Q: What surface of the target does this antibody cover?

A: It covers a patch of helices and loops on a Lactobacillus rhodanese domain-containing protein, where exposed hydrophobic side chains lie among charged and polar ones. All structures and binding changes discussed here are computed predictions, not measurements.

Q: Here is the target: MHKISTKTLKKILLDNPNIHLIDVRTPIEFAFGHVPESINFPVEEINQFNFPKDDKYYFICHAGSRAKHACNQLQKRGYTNITHVTDGFSSWNGEVESGF

And here is the starting antibody Fv: VH: EVQLQESGPSLVKPSQTLSLTCSVTGDSEDSDDLSWIRKFPGNKLEYMGYIDFRGIVDYHPSLKSRISITRDTSKNQHYLQLSSVTTEDTATYYCANSDGIYWGEGTLVTVSA VL: DIVLTQSPATLSVTPGDSVSLSCRASQSVDRNLHWYQQKSHESPRLLIKYAKIQNSGIPSRFSGSGSGTDFTLSINSVETEDFGMYFCQQLNSFPLTFGGGTKLEIK

Predicted structure:
């Protein structure tokens, strides 16, 4: 499992905005503000995550703990290219989108 | 694990401002967002508003002209103010985390002359 | 505003009975529906998240089903501590709204 900060995530998004960024916060938290182009997939539903296993995924939550859990669960299910955004949306200083 | 506790006066006169504090203790690493909810006599629940970790608010449209939700991060406290109260505002007031997993004990506020 | 209609308003049962409580939304809320229990003099207790997911520490006799506009909370073999109010809440659009509740009472 790879680990990055939101500072590094911001640089990655400037270079390639089409990464798979998964926000595992609640729909309400996501609606109030999220990283642009991220996908809301609440951690409670992570067992239903069935995206292709050979793609690269980045996981973000509020402060890192929910995303760490999601990463650990998916790693046990054979996902090999998992990156945990360790400091979470609470440390994000880039562009913010709103809405469900 | 998070604990929430409402505090404030239990009796408020009509036309005054109802002011409540929600104190948050424990490990809140999952979220810093907070909702205010009230329960009227007759067991009807009403979402009043929501404040996120940045201080961005959403208010129920019926309350928008009278409600203010704020926070003090240094004290781990959130505040509800409801101006121009009437007897229709008599209710038990709760704060809850964004997931609804943790609720305060609730505080009954009676609006009476 | 999304209106949630709970039925029945009151449900009288004997301990050991199995029951179903209904929540109907005025428009689709997808899976974004929570179920709460509230006993007298207590705060609401989250039972079911996102229509079907049991909250931590909730007895297995509580289960949720449905999506879109029609949702059901099921209680298999009601116990004496289960009597009280049950509310649904939608989290699909602002303002967030609650159903009017179902009172589960002893027959």
């Amino acid at each position: 499992m790879h680990k990055i900060s939101t500072k590094t995530l911001k640089k990655i998004l400037l270079d390639n905005p089409n990464i798979h960024l998964i926000d595992v916060r609640t729909p309400i938290e996501f609606a109030f503000g999220h990283v642009p182009e991220s996908i809301n997939f609440p951690v409670e539903e992570i067992n239903q995550f069935n995206f292709p296993k050979d793609d690269k995924y980045y996981f973000i939550c509020h402060a890192g703990s929910r995303a760490k859990h999601a990463c650990n669960q998916l790693q046990k299910r054979g996902y090999t290219n998992i990156t945990h955004v360790t400091d979470g949306f609470s440390s994000w200083n880039g562009e913010v989108e709103s809405g469900f | 694990e998070v604990q929430l506790q409402e505090s404030g006066p239990s009796l408020v006169k009509p036309s005054q401002t109802l002011s409540l504090t929600c104190s948050v203790t424990g490990d809140s690493e999952d979220s810093d967002d907070l909702s205010w909810i009230r329960k009227f006599p007759g067991n009807k629940l009403e979402y009043m508003g929501y404040i996120d970790f940045r201080g961005i608010v959403d208010y129920h449209p019926s309350l928008k002209s009278r409600i203010s939700i704020t926070r003090d991060t240094s004290k781990n406290q959130h505040y509800l103010q409801l101006s121009s109260v009437t007897t229709e505002d008599t209710a038990t007031y709760y704060c809850a985390n964004s997931d609804g997993i943790y609720w305060g004990e609730g505080t009954l506020v009676t609006v009476s002359a | 505003d999304i209106v949630l209609t709970q039925s029945p308003a009151t449900l009288s049962v004997t301990p050991g009975d199995s029951v179903s409580l209904s929540c109907r939304a005025s428009q689709s809320v997808d899976r974004n529906l929570h179920w709460y229990q509230q006993k007298s003099h207590e705060s609401p207790r989250l039972l079911i998240k996102y229509a079907k997911i049991q909250n931590s520490g909730i007895p297995s006799r509580f289960s949720g089903s449905g999506s879109g506009t029609d949702f059901t909370l099921s209680i298999n073999s009601v116990e004496t501590e289960d009597f009280g109010m049950y509310f649904c809440q939608q989290l699909n659009s602002f303002p967030l709204t609650f159903g009017g509740g179902t009172k589960l009472e002893i027959k």

How are the residues labelled?

A: H: and L: mark the antibody's heavy and light chains, and target residues have no prefix. Numbering is sequential along each chain.

Q: What does L:L96->N do?

A: It is predicted to be strongly deleterious. The CDR-L3 leucine rests against I28, and with asparagine there is no reliable model of the complex. A polar amide is probably a poor partner for that hydrophobic side chain.

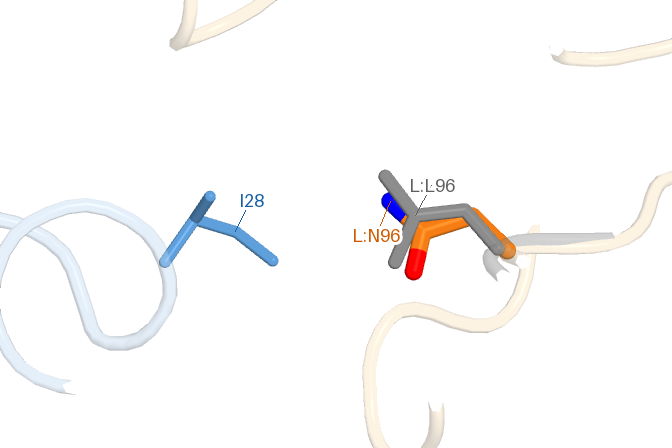
L:L96->N near I28, overlaid on the parent's pose, with the old side chain gray, the new one orange and target residues blue. These views use one predicted model apiece and draw its polar contacts as dashes; only those that persist from model to model count as bonds in the text.

Q: And H:F53->I + L:F94->D?

A: The predicted effect is strongly negative. In the parent, H:F53 in CDR-H2 contacts H62, F89 and S90, while L:F94 in CDR-L3 contacts I28, F32 and F100. The new design cannot be placed with confidence. Lost aromatic packing or a charge on a hydrophobic patch could be responsible.

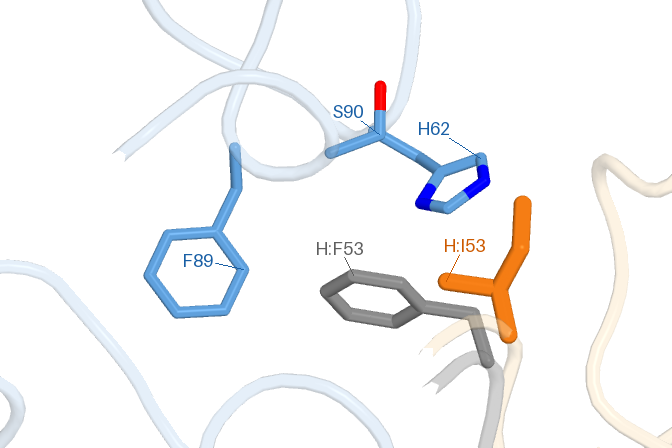
H:F53->I overlaid on the parent's pose, with H62, F89 and S90.

Q: What about H:S31->V + L:N92->R?

A: The pair is predicted to be neutral and is not kept. Valine removes a CDR-H1 hydrogen bond to E29, and L:R92 only grazes F100, as the asparagine does. L:F94 gains contact with A31.

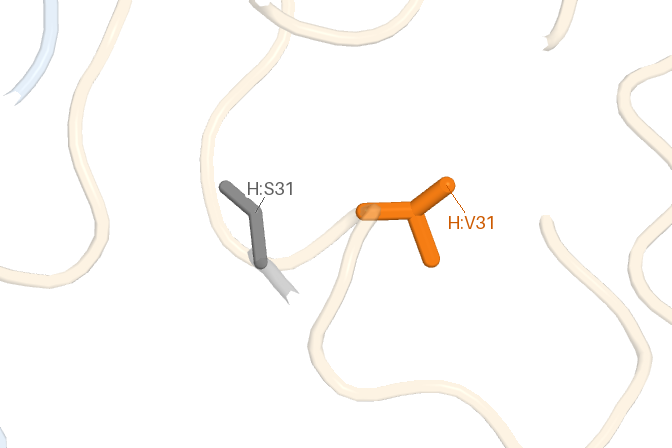
H:S31->V, with the parent overlaid on the new pose.

Q: How does L:F94->L fare?

A: It is predicted to be beneficial, and this design becomes the parent. Leucine keeps I28 and F32 but gives up F100. Elsewhere, H:D30 gains a salt bridge with R66, while H:S31 loses its bond to E29 and L:L91 its contact with I28. A smaller hydrophobic residue may let the antibody settle differently.

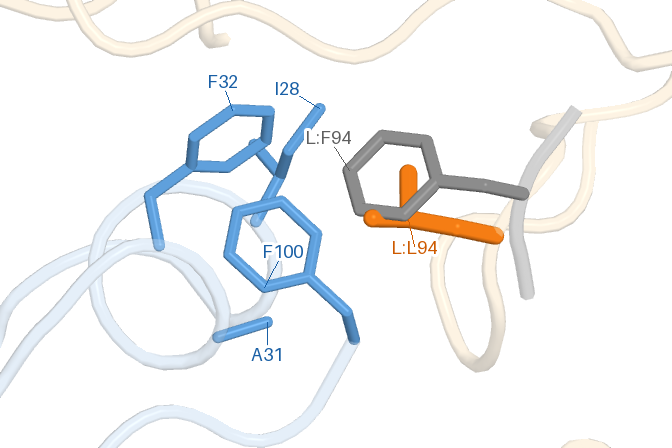
L:F94->L with I28, A31, F32 and F100.

Q: What comes of H:I56->L + H:I101->V?

A: The prediction is neutral, so the parent stays. At H:56 in CDR-H2, packing against F32 fades to a light touch, and neither residue at H:101 in CDR-H3 steadily contacts the target. H:S31 regains its bond to E29 as L:L94 loses I28.

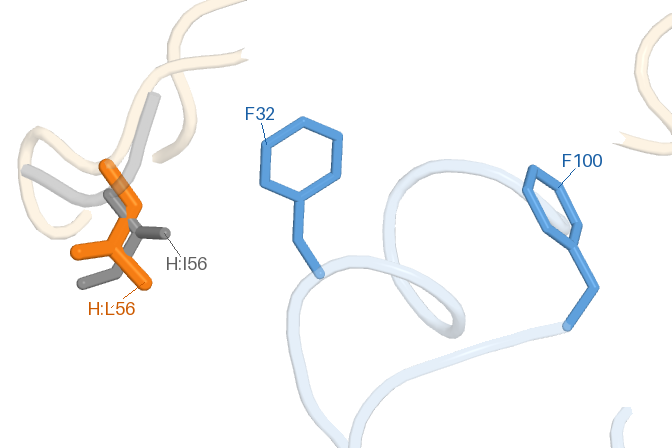
H:I56->L with F32 and F100.

Q: And H:D52->L + L:K49->H?

A: Together they are predicted to be highly deleterious. The parent has H:D52 of CDR-H2 against F32 and the framework residue L:K49 against E44, but no dependable binding arrangement emerges for the mutant. Leucine may fit poorly, or E44 may lose a favorable positive neighbor.

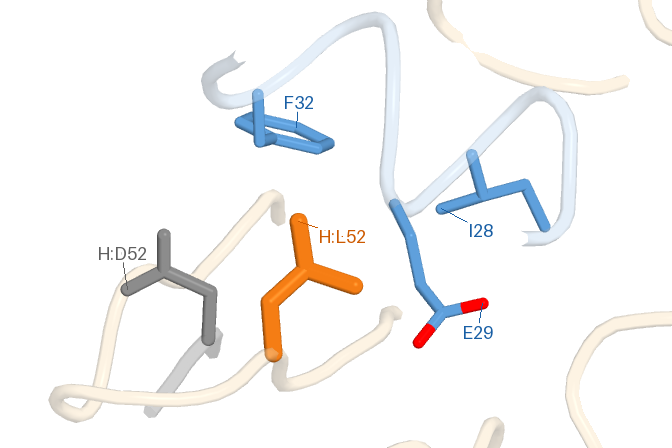
H:D52->L with I28, E29 and F32.

Q: What happens with L:N32->L?

A: The predicted effect is positive, and the mutation is carried forward. The CDR-L1 asparagine hardly reaches P27, whereas leucine packs against it. A nonpolar side chain plausibly suits the proline ring better, outweighing the loss of L:L94's contact with I28.

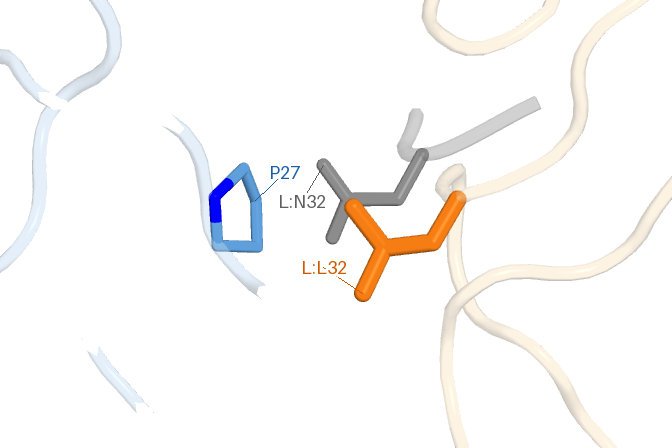
L:N32->L beside P27.

Q: What does H:S31->V do alone?

A: It is predicted to be deleterious. In this parent the serine hydrogen-bonds to E29, while valine has no hydroxyl and makes no lasting contact. Neighboring H:D30 also loses hydrogen bonds to S65 and R66 and its packing on R66. Those extra losses may explain the difference from the earlier neutral pair.

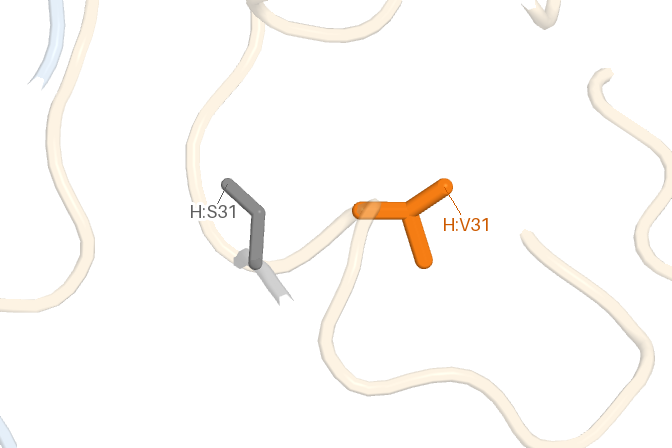
H:S31->V, with the parent superimposed on the new pose.

Q: How about H:D52->A?

A: It is predicted to be neutral, leaving the parent unchanged. Alanine still contacts F32, suggesting that the carboxylate is dispensable. H:R54 trades a hydrogen bond to the backbone of F32 for bonds to those of F89 and W92, while H:D30 loses its packing and salt bridge with R66.

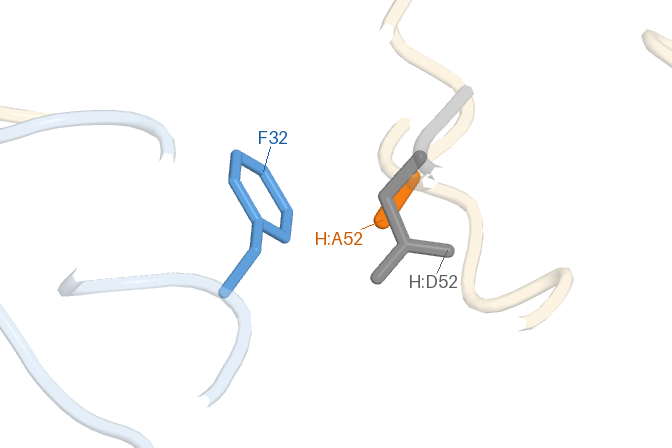
H:D52->A beside F32.

Q: And H:E29->V + H:Y50->R?

A: The predicted effect is large and negative. Valine abandons the CDR-H1 glutamate's hydrogen bond to S65. In CDR-H2, H:Y50 covers both I28 and F32, but arginine reaches only F32, which also loses H:D52 and H:I56. Either mutation could account for the cost.

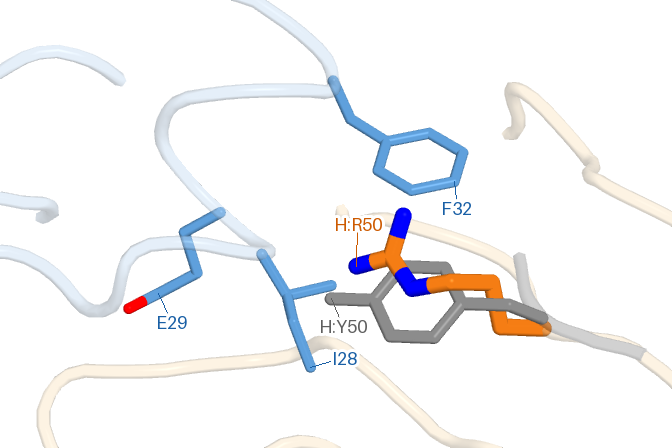
H:Y50->R with I28, E29 and F32.

Q: What about H:D30->Y + H:D52->A?

A: This design is predicted to be beneficial and becomes the parent. Tyrosine in CDR-H1 keeps the packing against R66 but gives up the aspartate's salt bridge and hydrogen bonds. Next door, H:E29 gains packing with C61 and A63 and a bond to the A63 backbone. H:A52 holds F32, although H:R54 loses its bond there and H:F53 leaves F89. Since the alanine alone is neutral, tyrosine probably drives the gain, perhaps by reseating its loop, though it may need the alanine.

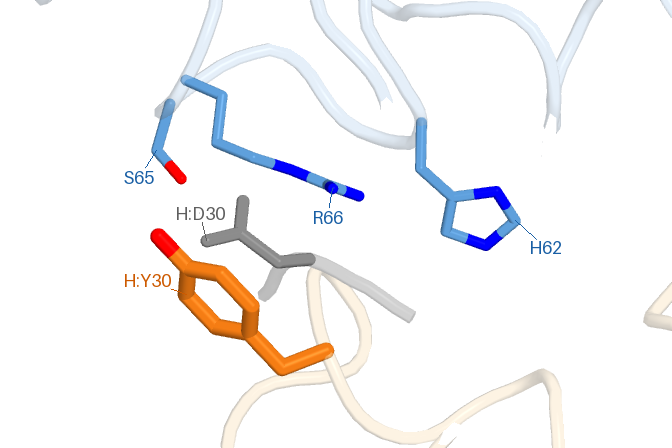
H:D30->Y with H62, S65 and R66.

Q: How does H:S31->A compare?

A: It is predicted to be neutral and is not adopted. The serine has no stable contact in this parent, nor does alanine, so there seems little to lose. H:R54 adds a contact with V96.

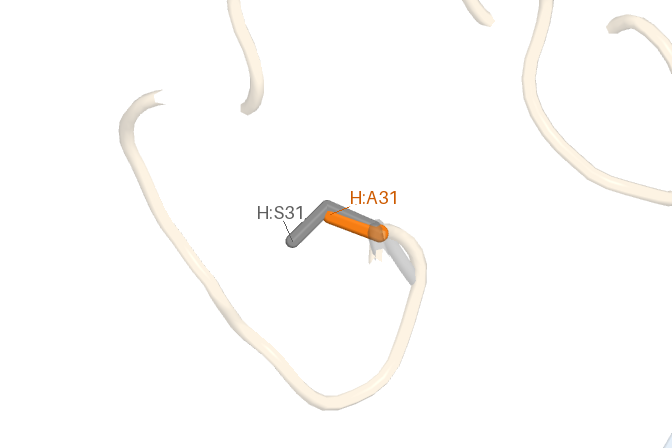
Close-up of H:S31->A.

Q: And H:A52->I?

A: It is predicted to be strongly deleterious. Isoleucine still meets F32, but H:I56 loses F32, H:Y50 loses I28 and L:Y50 loses E44. The branched side chain may wedge the surfaces apart, which a new backbone hydrogen bond from H:S28 to H62 does not appear to offset.

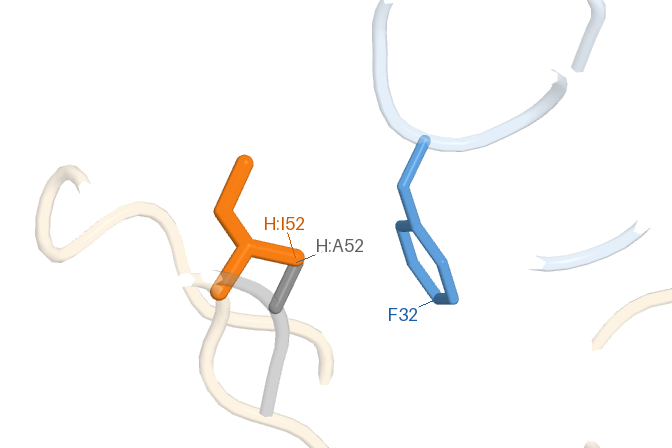
H:A52->I beside F32.

Q: What do H:Y30->I + H:Y50->R give?

A: They give a strongly negative predicted effect. Isoleucine drops the R66 contact, and arginine again keeps F32 without I28. H:E29 also loses its bonds to the A63 and G64 backbone. Both regions are disturbed, so neither mutation can be singled out.

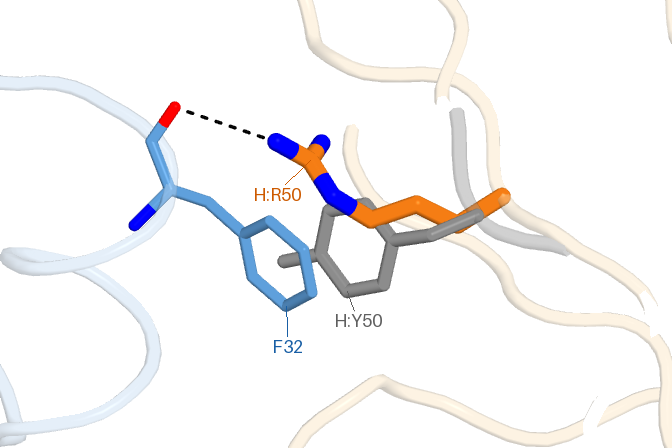
H:Y50->R beside F32, with the parent overlaid on the new pose.

Q: What about L:Y50->K, on the other chain?

A: That is predicted to be highly deleterious. The CDR-L2 tyrosine lies against P27 and E44, whereas lysine forms a salt bridge with E45. L:R31 and L:K49 stop packing against E45 and E44, respectively. An added charge pair apparently cannot replace the ring's broad contact.

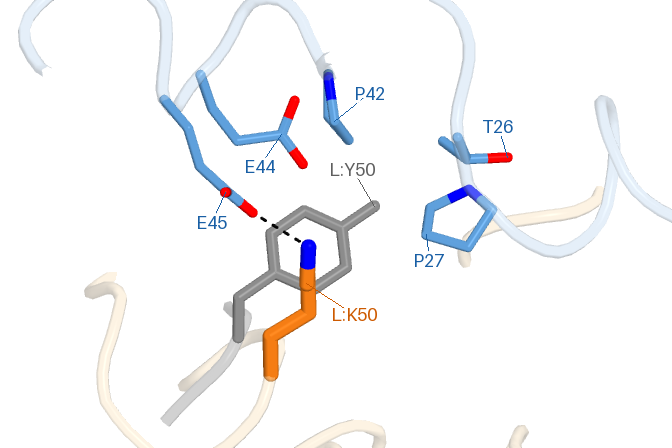
L:Y50->K with T26, P27, P42, E44 and E45.

Q: And H:D33->Y + L:L96->Q?

A: The predicted effect is strongly negative. Tyrosine in CDR-H1 removes a negative charge near E29 and contacts E29 and H62, which looks favorable. Glutamine, however, only brushes I28, and H:R54 loses its hold on F89. The earlier asparagine result makes L:96 the natural suspect, but the tyrosine's own effect is unknown.

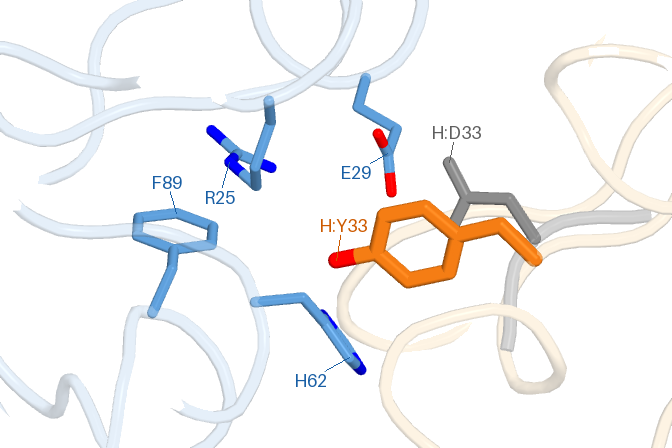
H:D33->Y with R25, E29, H62 and F89.

Q: What does H:S28->R change?

A: It is predicted to be neutral, and the parent stands. This CDR-H1 serine only skims H62 and A63, and arginine adds just a glancing contact with S90.

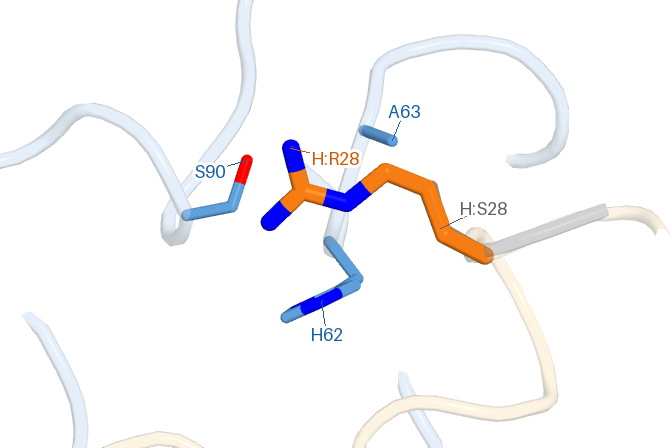
H:S28->R with H62, A63 and S90.

Q: How does H:Y50->W fare?

A: It is predicted to be strongly deleterious. Tryptophan retains F32 but loses I28. H:E29 leaves C61 and A63 and bonds to S65, while H:S31 gains bonds to E29. The larger ring may shift the fit, so aromatic character alone seems insufficient.

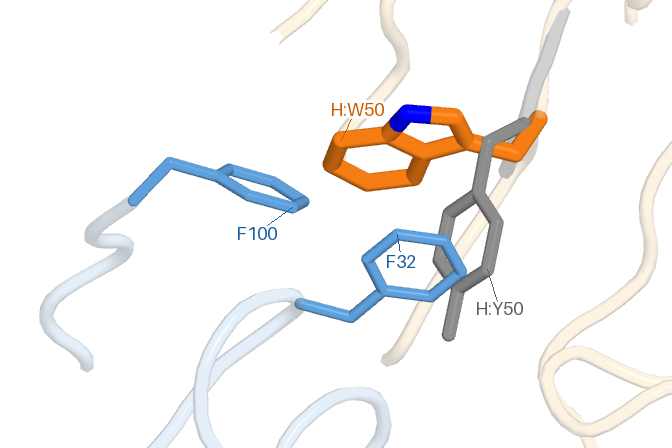
H:Y50->W with F32 and F100, the parent overlaid on the new pose.

Q: Which design is best overall?

A: The one carrying H:D30->Y + H:D52->A + L:N32->L + L:F94->L. It is predicted to bind far better than the start, with a confidently modelled interface.

Its sequence is: VH: EVQLQESGPSLVKPSQTLSLTCSVTGDSEYSDDLSWIRKFPGNKLEYMGYIAFRGIVDYHPSLKSRISITRDTSKNQHYLQLSSVTTEDTATYYCANSDGIYWGEGTLVTVSA VL: DIVLTQSPATLSVTPGDSVSLSCRASQSVDRLLHWYQQKSHESPRLLIKYAKIQNSGIPSRFSGSGSGTDFTLSINSVETEDFGMYFCQQLNSLPLTFGGGTKLEIK

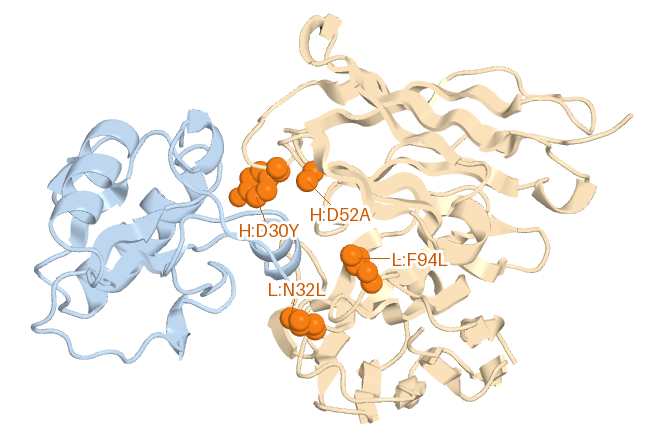
The final complex, with the target pale blue, the antibody pale orange and side chains that differ from the start as orange spheres.

Q: What does this target want from a binder?

A: The predictions favor closely fitted nonpolar and aromatic contacts over P27, I28 and F32: leucines at L:32 and L:96, tyrosines at H:50 and L:50, and a small residue at H:52. Leucine is also favored at L:94, where it ends up against F100.

On the polar side, the favored design sets H:Y30 against R66, while H:E29 pairs with R66 and hydrogen-bonds to the backbone of A63, G64 and R66. It retains H:D32 and H:F53 at H62, and salt bridges from L:K49 to E44 and L:R31 to E45, though no single mutation tests those contacts.

The predictions argue against polar amides at L:96, bulky branched residues at H:52, and exchanging H:Y50 for tryptophan or L:Y50 for lysine. Designs that put a new charged side chain against I28 and F32 also fare badly, though always alongside a second mutation.